# Substitutions in an antibody Fv directed at a Stenomitos frigidus acetyltransferase

The target was an acetyltransferase from Stenomitos frigidus, possibly a single domain of it: MLLQDKRTGSLIEVVEIVDLINPAKDKISGRVQSGEEEQDKEPIAKATLVFPSGESLPRCWIDADYRETKTSGK

Starting Fv, with the heavy and light chains each numbered sequentially: VH: EVQLVQSGAEVKKPGESLRISCKGSGYTFIYFPIEWVRQMPGKGLEWMGDIFPIISLINYSPSFQGHVTISADKSISTAYLQWSSLKASDTAMYYCARESSDIGFGYGYWGQGTLVTVSS VL: DIVMTQTPLSLPVTPGEPASISCKSSQSLFSKSMGKDALTWYLQKPGQSPQLLIYWASDRASGVPDRFSGSGSGTDFTLKISRVEAEDVGVYYCQNDKALPLTFGQGTKLEIK

Predicted complex (target, then binder):
């Protein structure tokens, strides 16, 4: 899966999608795409990432308080 | 560009079944939840529930749980809202919505609405 | 459930004048992880689908004129229109976007008098 660093336009290969969709994780393990050479994994902040279209990541991937269910009656 | 296109208006009788649809295009459908919102004639907006296709999660408002079924077909990027037995009180406009593409959130993409009329 | 209470329910306004709509939630809408209040405002113009105006209590959606502003925190929120125009007619809704079930205010109908 490829995402984009919104600051540089660089493409990022996501190593573990489960970290990407988990709102409790603020970073993912990713590989910056650079030519044909395989890059090492590095931690990359989700806050810098968008889809290659430029669209923002879903709120449910980045907001750990999204859709709380315990607030009823309080 | 992100679009949500809903199925056409329906005129039904009490007790009949119905499934209405919301087709998403211009984005990867499974990444974003689809919300369903009811608006009874002359009334406000009511959240019915949603579906998270990537994790196969469906949430219902307590007011609608057991009365409607929310589902999706990922292969055609389509969410559904379904009744097994319609009531006259189901007469309403039904919207689907998806969160905005901006750096913030909120539901910026809405379908055009599906008017459901249930009368004898 | 978080109850959203809007006041007023009907708001007749002379064109060019300011308008203000209050929204109160029965519980805090503050998101610790985002550091912002998950309160959203919509406008539904006559015969149209709702359109997003404000998210995170104070952030304007793309294309929304700067005469619209949102403020408040915790449980008390306000939408202001600095100078009402004819195209602002419709029903305004606030929404709890913090916790399930998602809930809307009852709506405020803005009309030109």
């Amino acid at each position: 899966m490829l995402l984009q660093d919104k600051r540089t336009g660089s493409l990022i290969e996501v190593v573990e999608i489960v970290d990407l969709i988990n709102p409790a994780k603020d970073k993912i393990s990713g590989r910056v795409q650079s030519g044909e050479e395989e890059q090492d994994k590095e931690p990359i902040a989700k806050a810098t990432l968008v889809f290659p279209s430029g669209e923002s990541l879903p709120r449910c991937w980045i907001d750990a308080d999204y859709r709380e269910t315990k607030t009823s009656g309080k | 560009e992100v679009q949500l296109v809903q199925s056409g208006a329906e005129v039904k009788k009490p007790g009949e079944s119905l499934r209405i649809s919301c087709k998403g295009s211009g984005y990867t459908f499974i990444y974003f939840p689809i919300e369903w919102v009811r608006q009874m004639p002359g009334k406000g907006l009511e959240w019915m529930g949603d579906i998270f296709p990537i994790i196969s999660l469906i949430n219902y408002s307590p007011s609608f749980q057991g009365h409607v079924t929310i589902s999706a077909d990922k292969s055609i990027s389509t969410a559904y809202l379904q009744w097994s037995s319609l009531k006259a009180s189901d007469t309403a406009m039904y919207y689907c919505a998806r969160e905005s593409s901006d750096i913030g959130f909120g539901y910026g993409y809405w379908g055009q609405g599906t008017l459901v009329t249930v009368s004898s | 459930d978080i109850v959203m209470t809007q006041t007023p329910l009907s708001l007749p306004v002379t064109p060019g004048e300011p308008a203000s709509i209050s929204c109160k939630s029965s519980q805090s809408l503050f998101s610790k992880s985002m550091g912002k209040d998950a309160l959203t405002w919509y406008l539904q113009k006559p015969g149209q689908s709702p359109q997003l105006l404000i998210y995170w209590a104070s952030d304007r959606a793309s294309g929304v004129p700067d005469r619209f502003s949102g403020s408040g925190s915790g449980t008390d929120f306000t939408l202001k229109i600095s100078r009402v125009e004819a195209e602002d007619v419709g029903v305004y809704y606030c929404q709890n976007d913090k916790a399930l079930p998602l809930t809307f205010g009852q709506g405020t109908k803005l009309e030109i008098k």

All structures were predicted, and every statement about binding rests on computed assessments of their interfaces rather than on measurement.

(1) Light S31F made the modelled interaction much weaker than that of the starting design, which remained the template. The serine, in CDR-L1, had hydrogen-bonded to target D63. Phenylalanine cannot make that bond and may have been too bulky for this polar loop, although the mutant could not be placed reliably on the target.

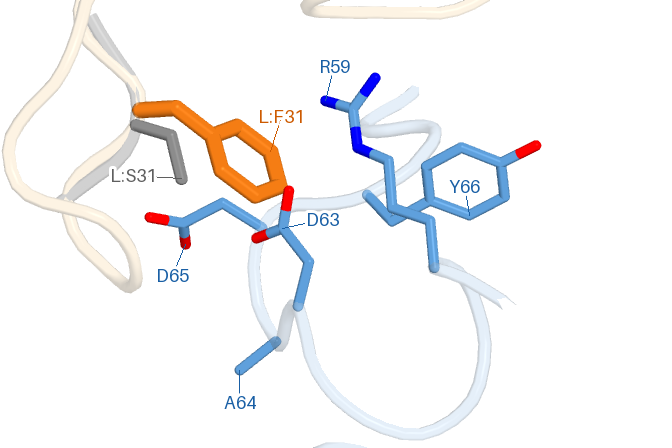
Light S31F laid onto the template's pose, with the old side chain in gray, the new one in orange and target residues, including D63, A64 and D65, in blue. In every panel, a dashed line is a polar contact in that particular model; the text follows the consensus of the predictions, so the two can differ.

(2) Heavy E99D/light M34W greatly weakened the predicted interaction. Heavy E99 in CDR-H3 had rested against target P58 and hydrogen-bonded to the backbone of target R59, while light M34 in CDR-L1 lay against target D63. Aspartate may have been too short or tryptophan too large, but no dependable pose emerged and the two effects could not be separated.

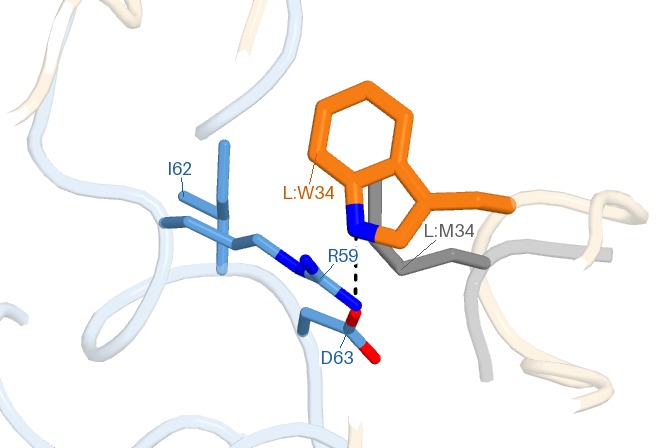
Light M34W with target R59, I62 and D63.

(3) With heavy Y107R, the modelled interaction became weaker. This CDR-H3 tyrosine had formed a hydrogen bond with target R67. The mutant's binding mode was uncertain, but replacing a hydroxyl that can accept a hydrogen bond with a positive charge would be expected to repel the target arginine.

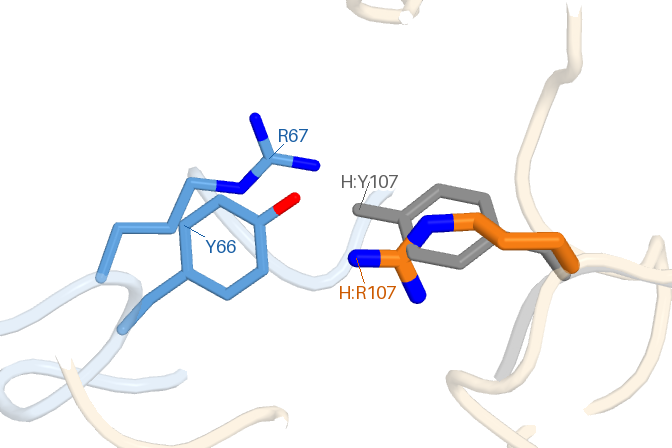
Heavy Y107R with target Y66 and R67.

(4) The light L102F mutant had a far weaker computed interaction. Leucine at this CDR-L3 position had packed against target R67, whereas no trustworthy arrangement was found with phenylalanine. Since both are hydrophobic, the size or rigid shape of the ring was the likelier difficulty.

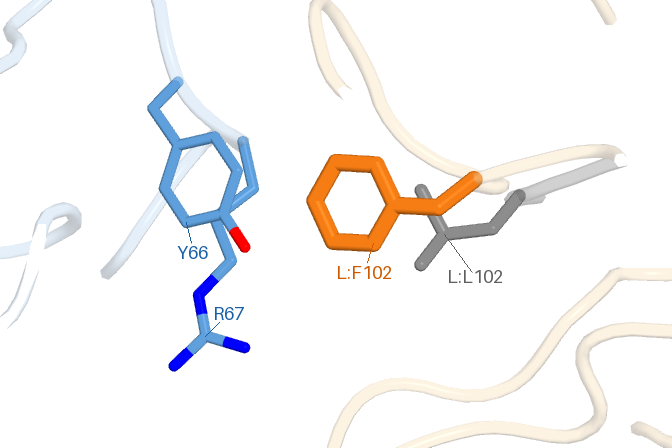
Light L102F with target Y66 and R67.

(5) Combining heavy D50Y/light K98R weakened the modelled interaction. Heavy D50 in CDR-H2 had formed a salt bridge with target R67. Light K98 in CDR-L3 had formed one with target E68, alongside backbone hydrogen bonds to target R67 and E68. Arginine preserves lysine's charge, making loss of the heavy-chain acid a plausible cause, but the substitutions were not isolated and the new contacts were unresolved.

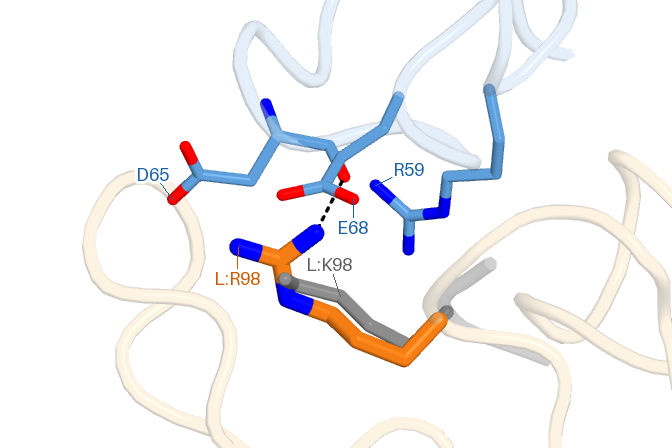
Light K98R with target R59, D65 and E68.

(6) Light D97V caused a large fall in predicted interaction strength. The CDR-L3 aspartate had held target R59 through a salt bridge and a backbone hydrogen bond. Valine, which yielded no reliable pose, is uncharged and branched, and probably deprived the arginine of an important countercharge.

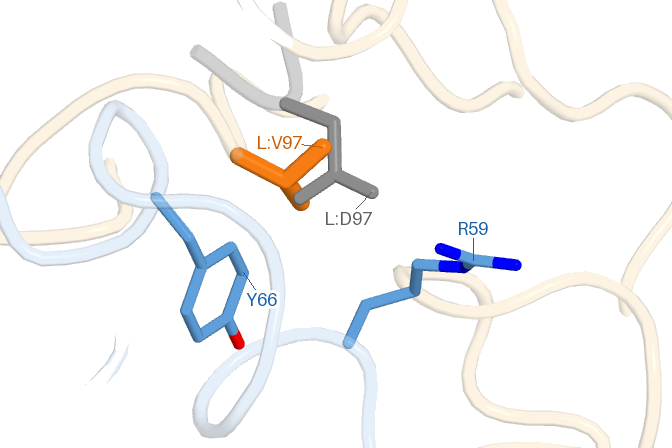
Light D97V with target R59 and Y66.

(7) For heavy D102R/light W56D, the modelled interaction was much weaker, leaving the starting design as the template. Heavy D102 in CDR-H3 had only grazed target S56, whereas light W56 in CDR-L2 had lain against target R59. An aromatic face suits arginine's flat, charged group, and a short acid may have been a poor replacement. The heavy-chain charge reversal could also have contributed, and the predicted complex was too uncertain to decide.

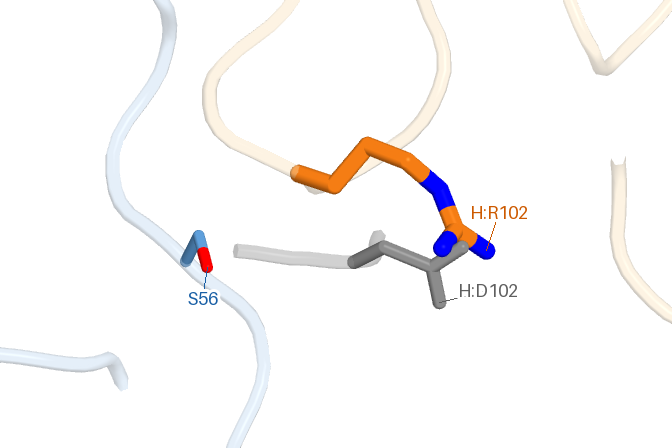
Heavy D102R with target S56.

(8) Heavy I103G strengthened the modelled interaction, and this mutant became the template. The CDR-H3 isoleucine had scarcely reached target S56, but glycine hydrogen-bonded to it through the backbone, perhaps because the loop could bend more freely. Elsewhere, heavy P33 gained packing against target C60, as did light S33 against target D65. The bond from light S31 to target D63 disappeared, suggesting that light S31F had suffered from more than the loss of that bond.

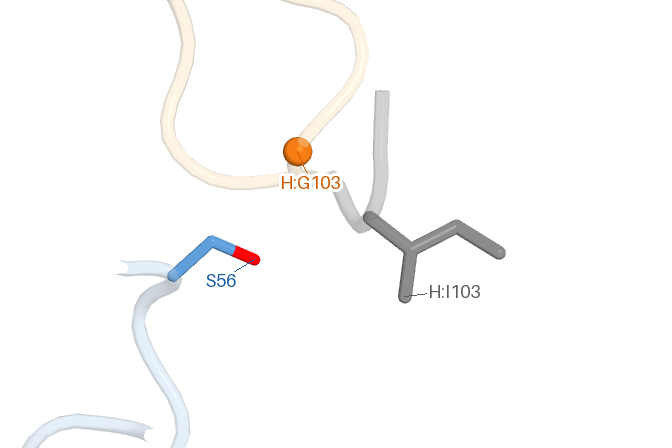
Heavy I103G with target S56.

(9) Heavy I54F left the predicted interaction essentially unchanged and was not retained. In the template, this CDR-H2 isoleucine made only marginal contact with target I21 and W61. Phenylalanine packed against the helical target residues I17 and I21, a reasonable hydrophobic match that nevertheless brought no evident benefit.

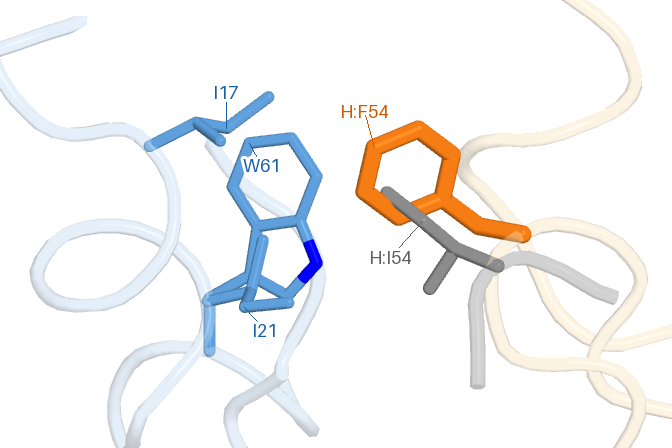
Heavy I54F with target I17, I21 and W61.

(10) After heavy D50E, the modelled interaction was about as strong as before, and the template kept aspartate. Both acids formed the salt bridge with target R67, although the mutant lost the packing of heavy P33 against target C60. Charge therefore seemed to matter more here than exact length, consistent with the earlier mutant containing heavy D50Y.

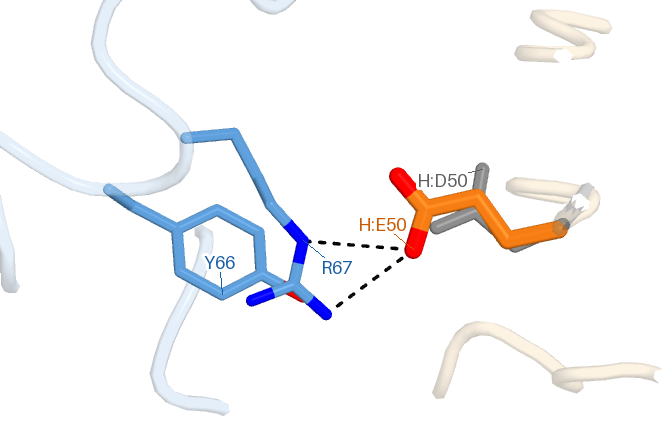
Heavy D50E with target Y66 and R67.

(11) Heavy F32S/light L102Y sharply weakened the computed interaction. Heavy F32 in CDR-H1 had covered target F51, E55 and P58, and light L102 had contacted target R67. The mutant could not be positioned with confidence. Serine would offer little of the lost packing surface, but an aromatic ring at light 102 had already been damaging alone, so the heavy substitution's share remained unknown.

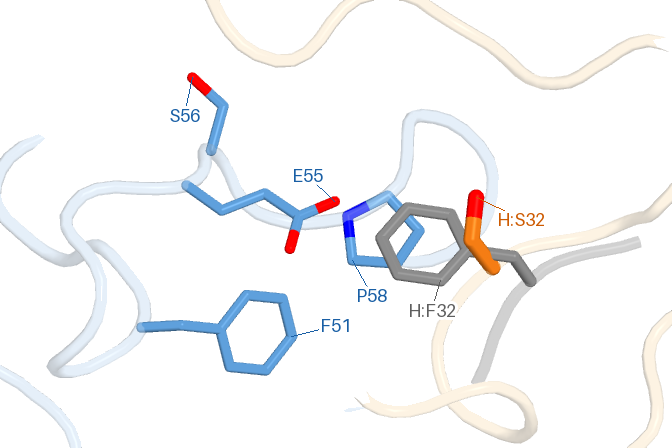
Heavy F32S with target F51, E55 and P58.

(12) Heavy F52E/light A99S gave a stronger modelled interaction, and both substitutions entered the template. In CDR-H2, phenylalanine had packed against target C60 and Y66, of which glutamate kept only C60. In CDR-L3, serine lay against target E68 just as alanine had. These contacts did not explain the gain, and neither substitution could be credited alone.

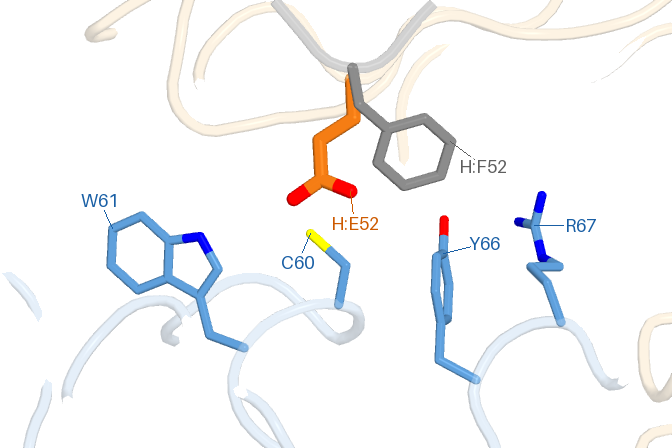
Heavy F52E with target C60, W61, Y66 and R67.

(13) Introducing heavy G106P made the predicted interaction weaker. Neither residue at this CDR-H3 position made persistent contact with the target, but neighbouring heavy Y107 lost its hydrogen bond to target R67. Proline restricts the backbone and may have displaced the tyrosine by reshaping the loop. The template kept glycine.

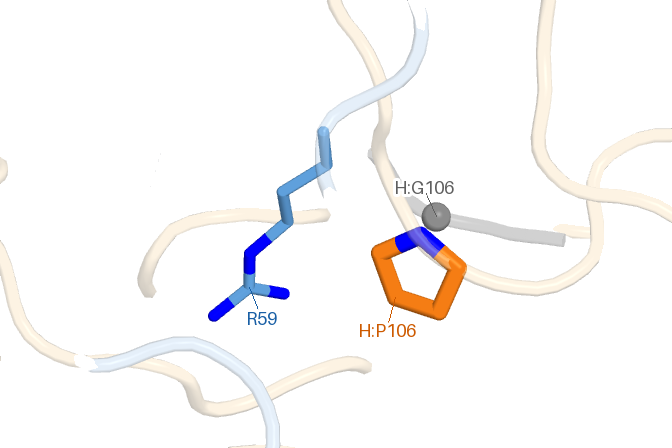
Heavy G106P with target R59.

(14) Heavy E52D weakened the modelled interaction and was discarded. Glutamate had packed against target C60, which the shorter aspartate only brushed. Since the charge was unchanged, and phenylalanine had also reached this cysteine, side-chain reach appeared to matter at this position.

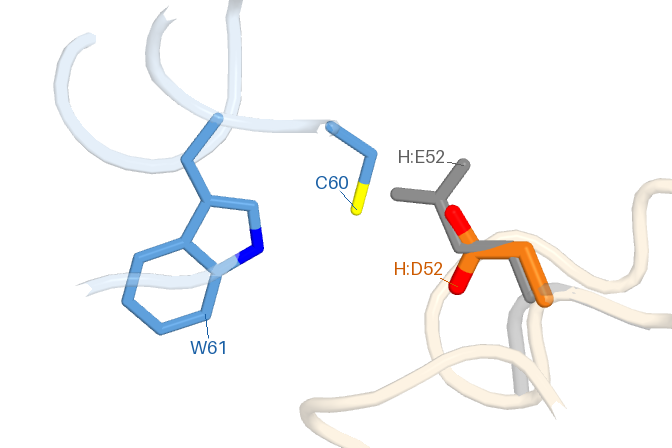
Heavy E52D with target C60 and W61.

(15) The heavy T28S/G106P mutant showed a weaker computed interaction than the template. Neither heavy 28 in CDR-H1 nor heavy 106 engaged the target steadily, before or after. Heavy Y107 again lost its bond to target R67, and heavy F105 lost its packing against target I62. A salt bridge gained between light K98 and target E68 did not compensate. Proline was the probable cause, given its similar effect alone.

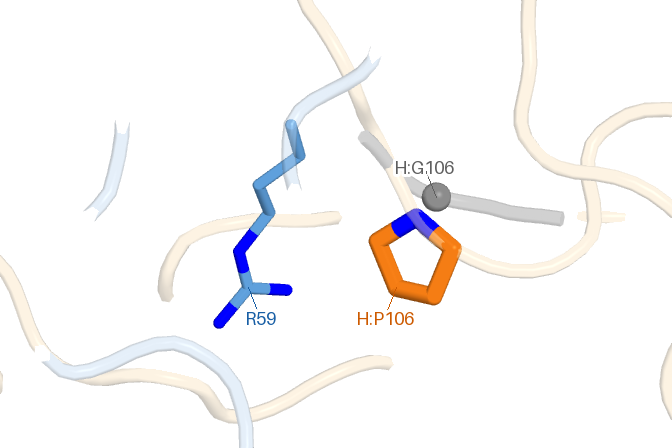
Heavy G106P, from the heavy T28S/G106P mutant, with target R59.

The best design was mutant 12, which carried heavy F52E/heavy I103G/light A99S. Its modelled interaction was far stronger than that of the starting Fv, and its interface was predicted with moderate confidence.

Final sequence: VH: EVQLVQSGAEVKKPGESLRISCKGSGYTFIYFPIEWVRQMPGKGLEWMGDIEPIISLINYSPSFQGHVTISADKSISTAYLQWSSLKASDTAMYYCARESSDGGFGYGYWGQGTLVTVSS VL: DIVMTQTPLSLPVTPGEPASISCKSSQSLFSKSMGKDALTWYLQKPGQSPQLLIYWASDRASGVPDRFSGSGSGTDFTLKISRVEAEDVGVYYCQNDKSLPLTFGQGTKLEIK

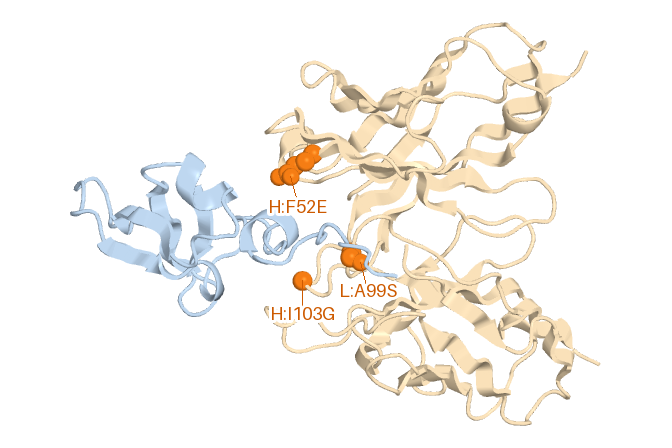
The whole final complex, with the target in pale blue, the Fv in pale orange and side chains that differ from the start as orange spheres.

Overall, the predictions favored a binder that surrounded target R59 and R67 with acids and closely fitting side chains. Target R59 was met by the acids light D97 and heavy E99, the latter at its backbone, and by the aromatic light W56 and heavy F105. Target R67 paired with heavy E35, an acid of either length at heavy 50, and light D97. It also hydrogen-bonded to heavy Y107 and lay against light L100 and L102.

Around this centre, the favored design kept aromatic heavy Y31 and F32 against target F51, basic heavy R98 opposite target E55, and small, polar light S33 beside target D63 and D65, although none of these was varied alone. The predictions preferred glycine at heavy 103, where the backbone reached target S56, and glutamate over aspartate at heavy 52, while extra hydrophobic bulk at heavy 54 added nothing evident. They argued against aromatic rings at light 31 and 102, removal of the acid at light 97, a positive charge at heavy 107 and proline at heavy 106.